Mutating a minibinder against a Pseudomonas DUF3892 domain-containing protein

Target sequence: MAIYSVTAARHDKDGKLIAIQGQETHGYVANTLPQVSAELRDFSVAEVLGLIEGGDKFHLVFRLSGAPVGTALIIPDGNGSLTEEQCMPGRRIADLPLF

Starting binder sequence: SLRAEVDANISAGQRADLIEEAGFLYQNVNALMKVIRREGLPPEERREDIEQLAAIRRRLARVERRLRQ

The predicted pose of the binder on its target:
Amino acid sequence: MAIYSVTAARHDKDGKLIAIQGQETHGYVANTLPQVSAELRDFSVAEVLGLIEGGDKFHLVFRLSGAPVGTALIIPDGNGSLTEEQCMPGRRIADLPLF
Amino acid sequence: SLRAEVDANISAGQRADLIEEAGFLYQNVNALMKVIRREGLPPEERREDIEQLAAIRRRLARVERRLRQ
């Protein structure tokens, strides 16, 4: 199982989510910002769905007063896309920075 | 054990995964508690962050329950 911290999203011209950007993080250091050698990865929605099915976790990460915080789990929406579990207004996938 | 079979037994791999998730959630709890304690945080933002903390703690509690089985 890998845990990914998701920090950006990409939408097509119609506003449909097509990709997310994140990096693998480890449990007790999961809120650590990427180091110089760490690479952000782009994931298509289909790749994320396959990885979730395989047991990986994708967490939304927002900076709250300068601190990166995993605010919600990303889950399948049941329609071939992604949504959030127990997220708060203003802290949704749609509120992520664009890449 | 038979008790483990009755209680929705978890594999060694599932246990390791749950430990890693718990560690991630603990770090998020700690970070968010520091955010909530900051002076100058607008009251509505503090209230929202307290709600966020409660959600993360509920998820951590579920993970911890599975680890105790």
């Amino acid at each position: 199982m890998a845990i990914y911290s998701v920090t950006a999203a990409r939408h097509d011209k119609d506003g449909k989510l097509i990709a997310i950007q994140g990096q693998e993080t480890h449990g007790y250091v999961a809120n650590t910002l990427p180091q110089v050698s760490a690479e952000l990865r782009d994931f298509s929605v289909a790749e994320v769905l396959g990885l979730i099915e395989g047991g990986d976790k994708f967490h939304l990460v927002f900076r709250l007063s300068g601190a990166p915080v995993g605010t919600a789990l990303i889950i399948p929406d049941g329609n071939g896309s992604l949504t959030e579990e127990q997220c708060m207004p203003g802290r949704r996938i749609a509120d992520l920075p664009l890449f | 054990s038979l008790r483990a079979e009755v209680d929705a037994n978890i594999s060694a791999g599932q246990r390791a995964d749950l430990i890693e998730e718990a560690g991630f959630l603990y770090q998020n709890v700690n970070a968010l508690m520091k955010v909530i304690r900051r002076e100058g945080l607008p009251p509505e933002e503090r209230r929202e962050d307290i709600e966020q903390l409660a959600a993360i703690r509920r998820r951590l509690a579920r993970v911890e329950r599975r680890l105790r089985q």

All structures here are models, and the changes in binding are estimated from them without any experimental test.

1. Q: What happens when the binder's Asp17, in helix 2, is lengthened to Glu? A: Computed binding goes down. Asp17 rests against the target's Met1, and so does Glu, while binder Leu32 picks up a contact with target Val69. The charge is unchanged, so the extra length may fit less well, though the contacts show no clear cause. The starting sequence remains the working design.

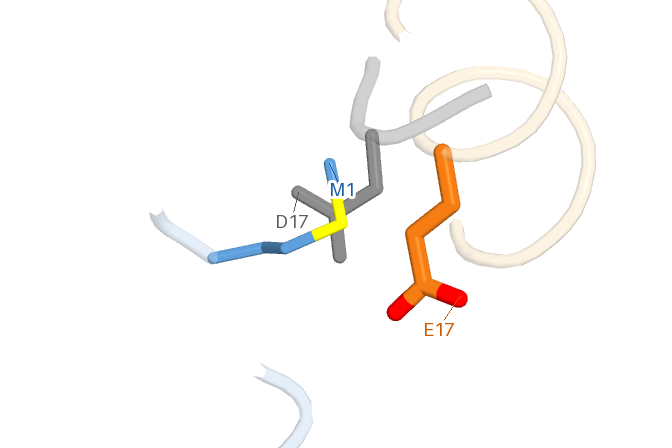
Binder Asp17 to Glu beside target Met1, with the old side chain in gray, the new one in orange and the target in blue. In every panel, a dashed line is a polar contact in that particular model; some don't hold up in repeat predictions, and the text doesn't count them.

2. Q: Does it matter if the binder's Ile50, in helix 3, changes to its isomer Leu? A: The mutation is predicted to be neutral. Neither side chain keeps a lasting contact with the target, which probably explains the indifference. Elsewhere, binder Gln27 meets target Pro34 and binder Arg59 leaves target Leu73. Ile50 stays.

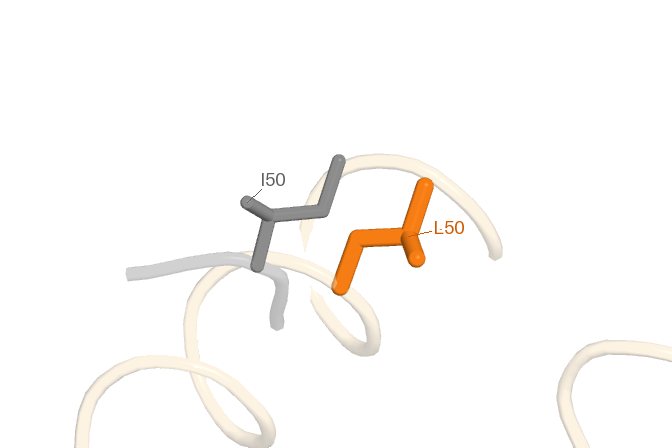
Binder Ile50 to Leu, with no target residue near enough to be drawn.

3. Q: How does the binder respond to Asn28 to Gln, in helix 2? A: With a large predicted loss. Asn28 lies against the target's Gly70 and hydrogen-bonds to its backbone. With Gln, the binder cannot be placed reliably on the target. A backbone partner has little freedom to adjust, so an added methylene may carry the amide beyond the spot where it can bond. Asn28 is kept.

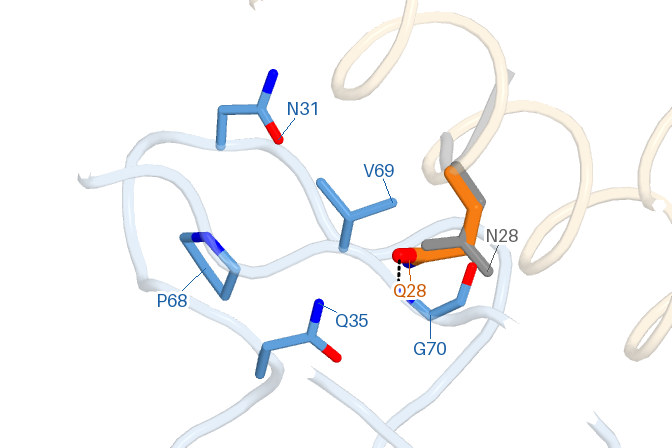
Binder Asn28 to Gln, among target Asn31, Gln35, Pro68, Val69 and Gly70.

4. Q: And the binder's neighboring position, Gln27 to Thr? A: Predicted affinity is lower. Gln27 leans on the target's Tyr28, whereas Thr only grazes it. The shorter, branched side chain seems to lack the reach to cover this aromatic residue, and the working design retains Gln27.

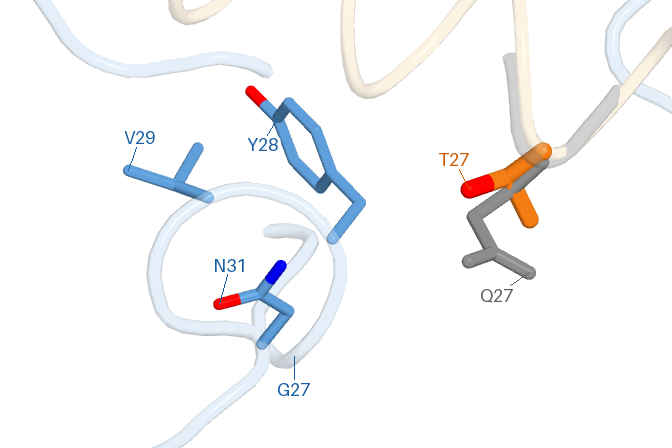
Binder Gln27 to Thr, near target Gly27, Tyr28, Val29 and Asn31.

5. Q: What does a large aromatic ring do in binder helix 3, with Glu48 to Trp? A: It is predicted to weaken binding. Glu48 only brushes target Met88 and Arg91, while Trp lies across Met88, Pro89 and Gly90. Binder Glu20 shifts from target Met1 to His26, and binder Leu32 reaches target Val69. However, binder Gln27 leaves target Tyr28, and binder Gln52 loses its hydrogen bond to target Arg91. The new packing may cost more elsewhere than it brings, and Trp is dropped.

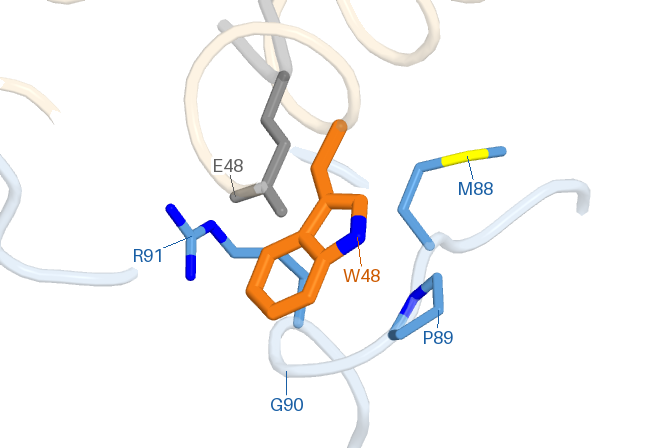
Binder Glu48 to Trp, alongside target Met88, Pro89, Gly90 and Arg91.

6. Q: What follows from removing a positive charge in binder helix 3, with Arg58 to Met? A: Computed binding is essentially unchanged. Arg58 hardly reaches the target's Gln86, and Met finds no stable partner, so this charge appears to contribute little. Binder Gln27 also loses its contact with target Tyr28, suggesting that this contact alone does not explain the Thr27 result. The mutation is not carried forward.

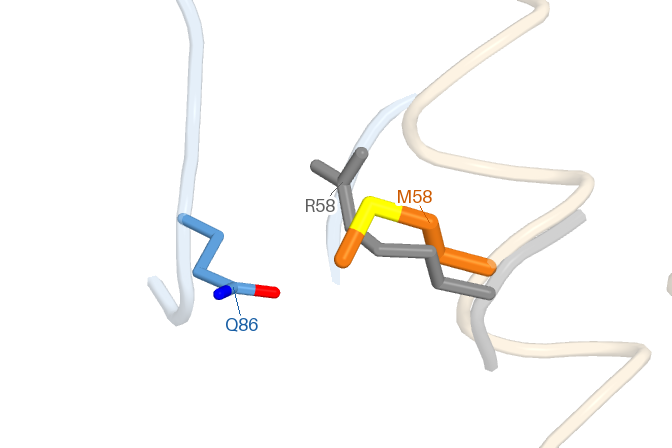
Binder Arg58 to Met, with target Gln86.

7. Q: Suppose the binder's Ala55, also in helix 3, grows to Tyr? A: This brings a predicted gain. Ala55 scarcely meets the target's Gln86. Tyr fits against target Ala72, Glu85 and Gln86, and hydrogen-bonds to Glu85 and the backbone of Leu73. Binder Glu20 also gains a hydrogen bond to target His26. The ring plausibly fills space that a methyl group leaves open, bringing its hydroxyl to polar partners. Tyr55 enters the working design.

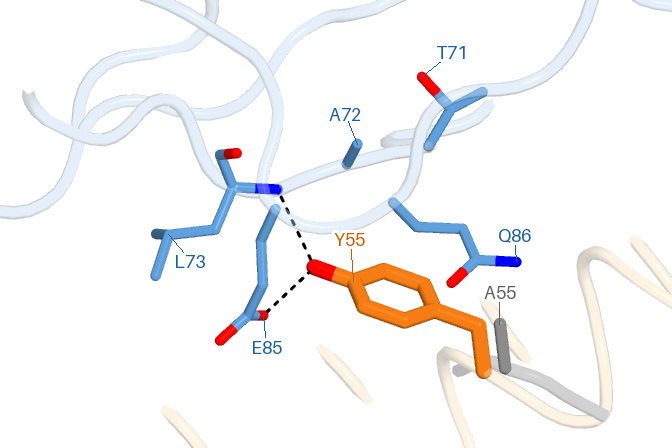
Binder Ala55 to Tyr, with target Thr71, Ala72, Leu73, Glu85 and Gln86.

8. Q: One turn earlier on that binder helix, how does Gln52 to Arg fare? A: Predicted affinity is far lower. Gln52 sits against target Thr71 and Met88, hydrogen-bonding to the Thr71 backbone and to Arg91. The Arg variant yields no trustworthy model of the complex. An amide can both donate and accept hydrogen bonds, whereas the longer Arg side chain only donates and may repel target Arg91. Gln52 remains.

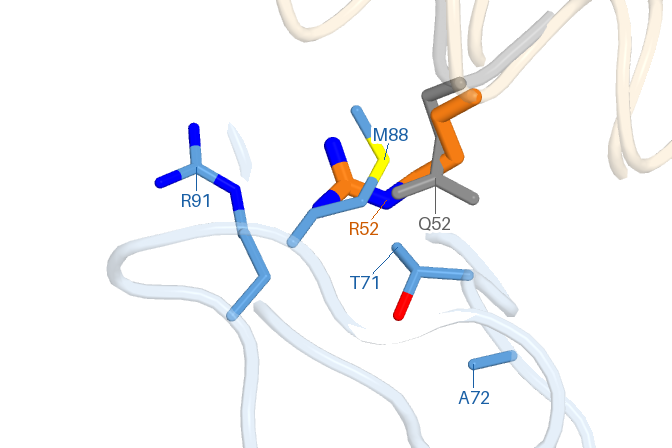
Binder Gln52 to Arg, among target Thr71, Ala72, Met88 and Arg91.

9. Q: Back in binder helix 2, what is the effect of Glu20 to His? A: Computed binding goes up. Glu20 contacts target Ile3 and His26, with hydrogen bonds to His26 and the Gly27 backbone. His instead settles against target Met1 and Ile3 and bonds to the Met1 backbone. Binder Phe24 gains contact with target Thr25, while binder Gln52 gives up its bond to the target's Thr71 backbone. A largely neutral ring may suit the nonpolar Met1 and Ile3 better than a carboxylate does. His20 joins Tyr55 in the working design.

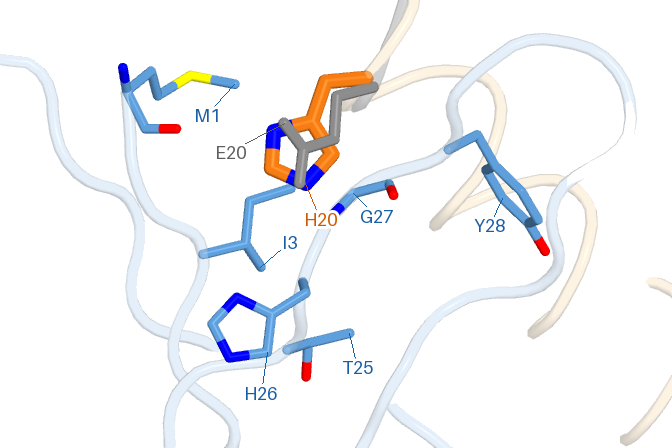
Binder Glu20 to His, near target Met1, Ile3, Thr25, His26, Gly27 and Tyr28.

10. Q: What if the binder's new Tyr55 is changed to Ile? A: Predicted affinity stays about level. Ile gives up the tyrosine's contacts with target Ala72, Leu73, Glu85 and Gln86 and touches Met88 instead. Binder Arg59 moves from target Leu73 to Glu85, forming a salt bridge and a backbone hydrogen bond, and binder Gln52 switches its bond from target Gln86 to the Thr71 backbone. These adjustments may offset the missing ring and hydroxyl. The working design keeps Tyr55.

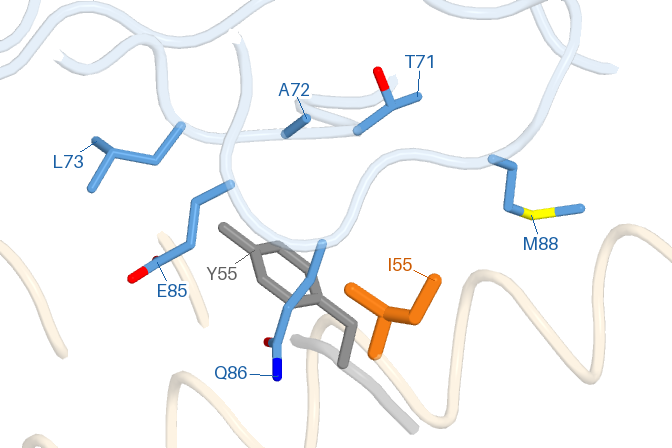
Binder Tyr55 to Ile, with target Thr71, Ala72, Leu73, Glu85, Gln86 and Met88.

11. Q: What comes of Asp49 to Gln, in binder helix 3? A: It is predicted to be strongly deleterious. Asp49 forms a salt bridge with target Arg91; Gln offers a neutral hydrogen bond to it and touches target Leu64. Among other shifts, binder Val35 leaves Leu64, binder Tyr55 stops packing against target Glu85, and binder Glu48 takes up a salt bridge with Arg91. That substitute apparently falls short, suggesting that the placement of the negative charge matters. Asp49 is retained.

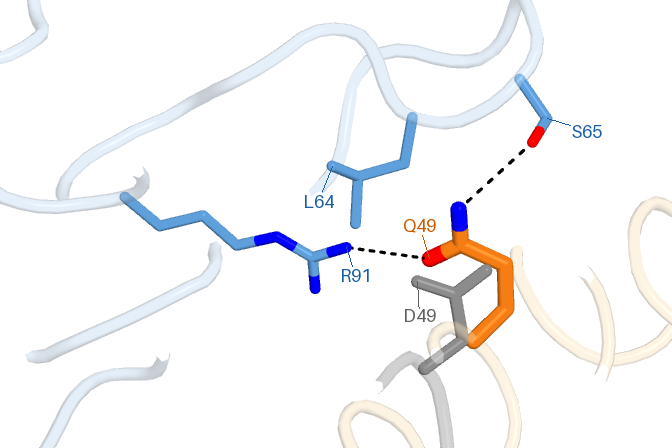
Binder Asp49 to Gln, beside target Leu64, Ser65 and Arg91.

12. Q: How about the binder's Asp17 to Asn, which keeps the size and removes the charge? A: The result is a predicted loss. In the working design, Asp17 both touches target Met1 and hydrogen-bonds to its backbone. Asn keeps the touch but lacks the bond. Since Glu also lowers computed binding, this position seems to favor short length and negative charge together. Asp17 stays.

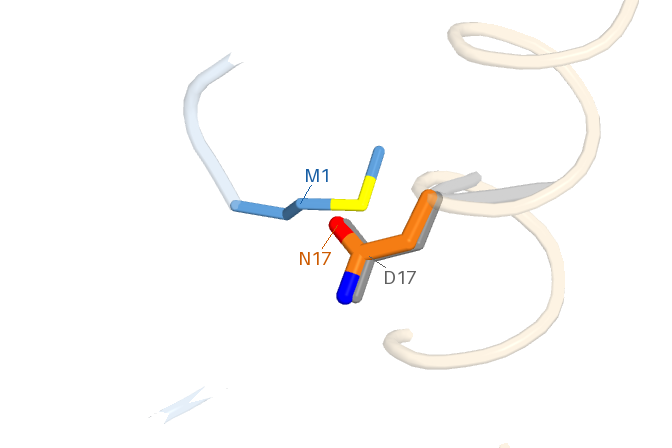
Binder Asp17 to Asn, next to target Met1.

13. Q: What does Phe24 to Arg do in binder helix 2? A: Computed binding goes down sharply. Phe24 nestles against target Ile3, Thr25 and His59, whereas the Arg variant has no dependable bound arrangement. A flat, nonpolar ring probably suits this patch, where a charged group would have to shed water for little return. The mutation is discarded.

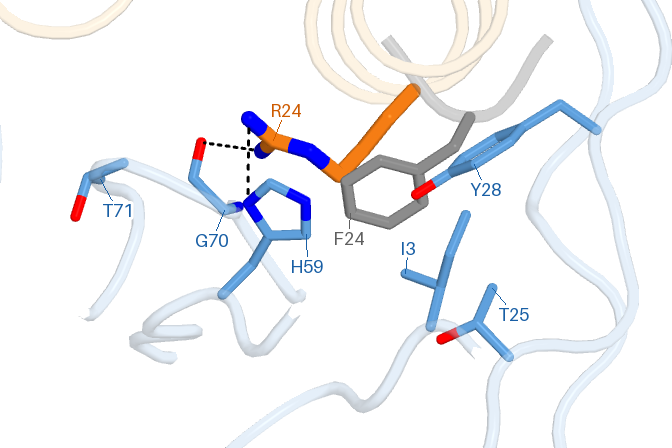
Binder Phe24 to Arg, among target Ile3, Thr25, Tyr28, His59, Gly70 and Thr71.

14. Q: What happens when the binder trades one ring for another, with Tyr55 to His? A: This is predicted to weaken binding greatly. Like Ile, His contacts target Met88 in place of the tyrosine's partners. Binder Gln52 again switches from target Gln86 to Thr71, and binder Arg59 again leaves target Leu73, but now without gaining bonds to Glu85. His may be too short to bond as Tyr does and too polar to pack as Ile does. Tyr55 holds its place.

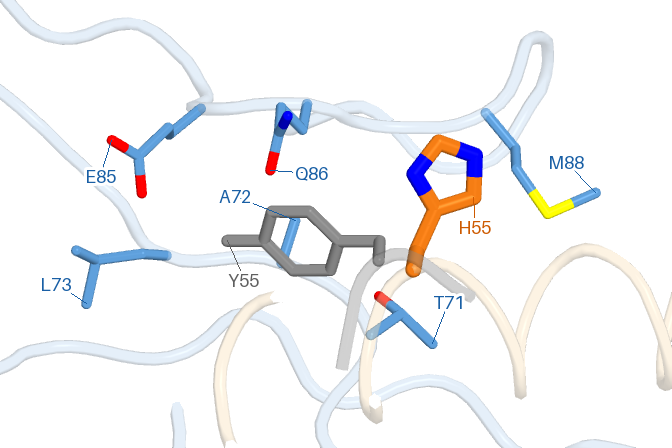
Binder Tyr55 to His, with target Thr71, Ala72, Leu73, Glu85, Gln86 and Met88.

15. Q: How does a nonpolar replacement, Glu51 to Met, play out in binder helix 3? A: Predicted affinity is much lower. Both side chains lie against target Met88. Binder Gln52 exchanges its bond to target Gln86 for one to the Thr71 backbone, and binder Tyr55 loses its packing with target Glu85. These modest shifts do not account for so large an effect, though the lost charge may play a part. Glu51 is kept.

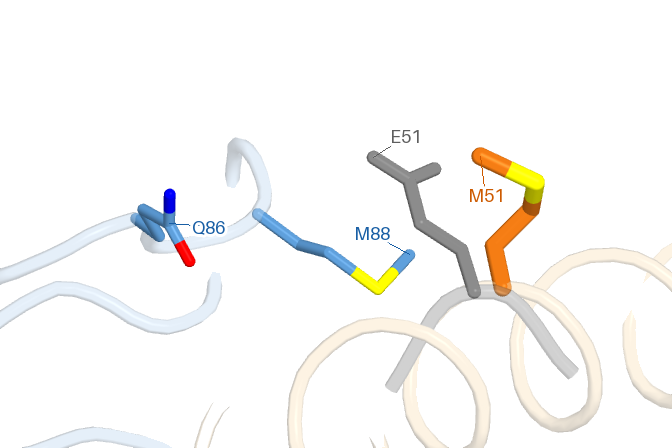
Binder Glu51 to Met, near target Gln86 and Met88.

16. Q: What about a small, uncharged residue in binder helix 2, with Phe24 to Thr? A: The predicted loss is large. Without the ring against target Ile3, Thr25 and His59, the binder's position is again uncertain. Because Thr and Arg fare alike, the likeliest shared cause is the removal of the broad nonpolar ring. Phe24 remains.

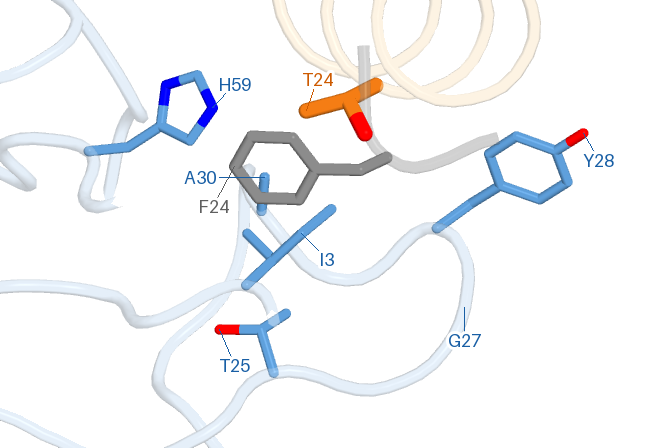
Binder Phe24 to Thr, among target Ile3, Thr25, Gly27, Tyr28, Ala30 and His59.

17. Q: And next door on the same binder helix, Leu25 to Tyr? A: It is predicted to be beneficial. Leu25 has no persistent target contact, while Tyr reaches target His59, lying against it and forming a hydrogen bond. Binder Arg59 trades target Leu73 for a salt bridge with Glu85. These additions seem to outweigh the loss of a salt bridge from binder Glu21 to target Lys57 and of packing between binder Gln52 and target Met88. Tyr25 is added to the working design.

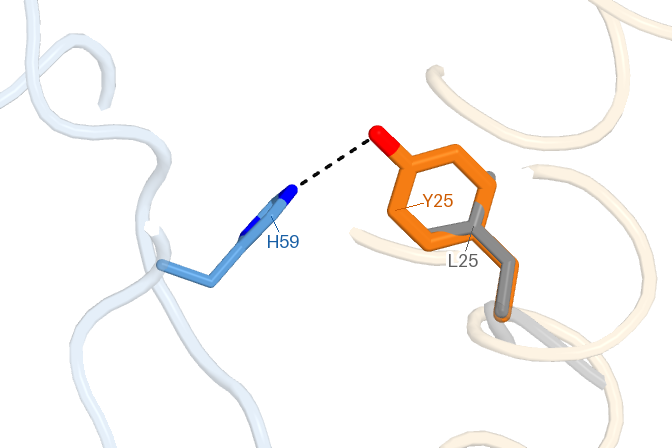
Binder Leu25 to Tyr, beside target His59.

The best design overall combines Glu20 to His, Leu25 to Tyr and Ala55 to Tyr. Its predicted affinity is far higher than that of the start, and its interface is modeled with confidence.

Final binder sequence: SLRAEVDANISAGQRADLIHEAGFYYQNVNALMKVIRREGLPPEERREDIEQLAYIRRRLARVERRLRQ

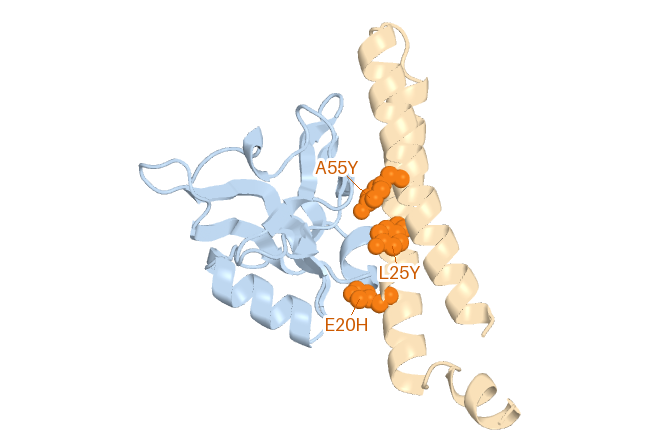
The whole final complex, with the target in pale blue, the binder in pale orange and the side chains that differ from the start as orange spheres.

What, then, does this target want from a binder? Along binder helix 2, the predictions favor a short acid at 17 for target Met1, a phenyl ring at 24 for target Ile3, Thr25 and His59, and a short amide at 28 for the target's Gly70 backbone. They also favor Tyr at 25 to reach target His59, Gln over Thr at 27, and His at 20, which in the final model lies against target Met1, Ile3 and His26 and bonds to the Gly27 backbone.

Along binder helix 3, they favor Asp49 paired with target Arg91, Glu51 beside target Met88, and the Gln52 amide bonding to target Gln86 and Arg91. Binder position 55 does about equally well with Tyr or Ile, and far worse with His. The mutations tried at binder positions 50 and 58 make little difference.

The predictions argue against removing the binder's ring at 24, lengthening its side chains at 17 and 28, neutralizing its acids at 17, 49 and 51, or introducing Arg at 52 or Trp at 48. Computed binding benefits when those positions are left intact and nearby side chains that scarcely meet the target are extended to supply both packing and hydrogen bonding.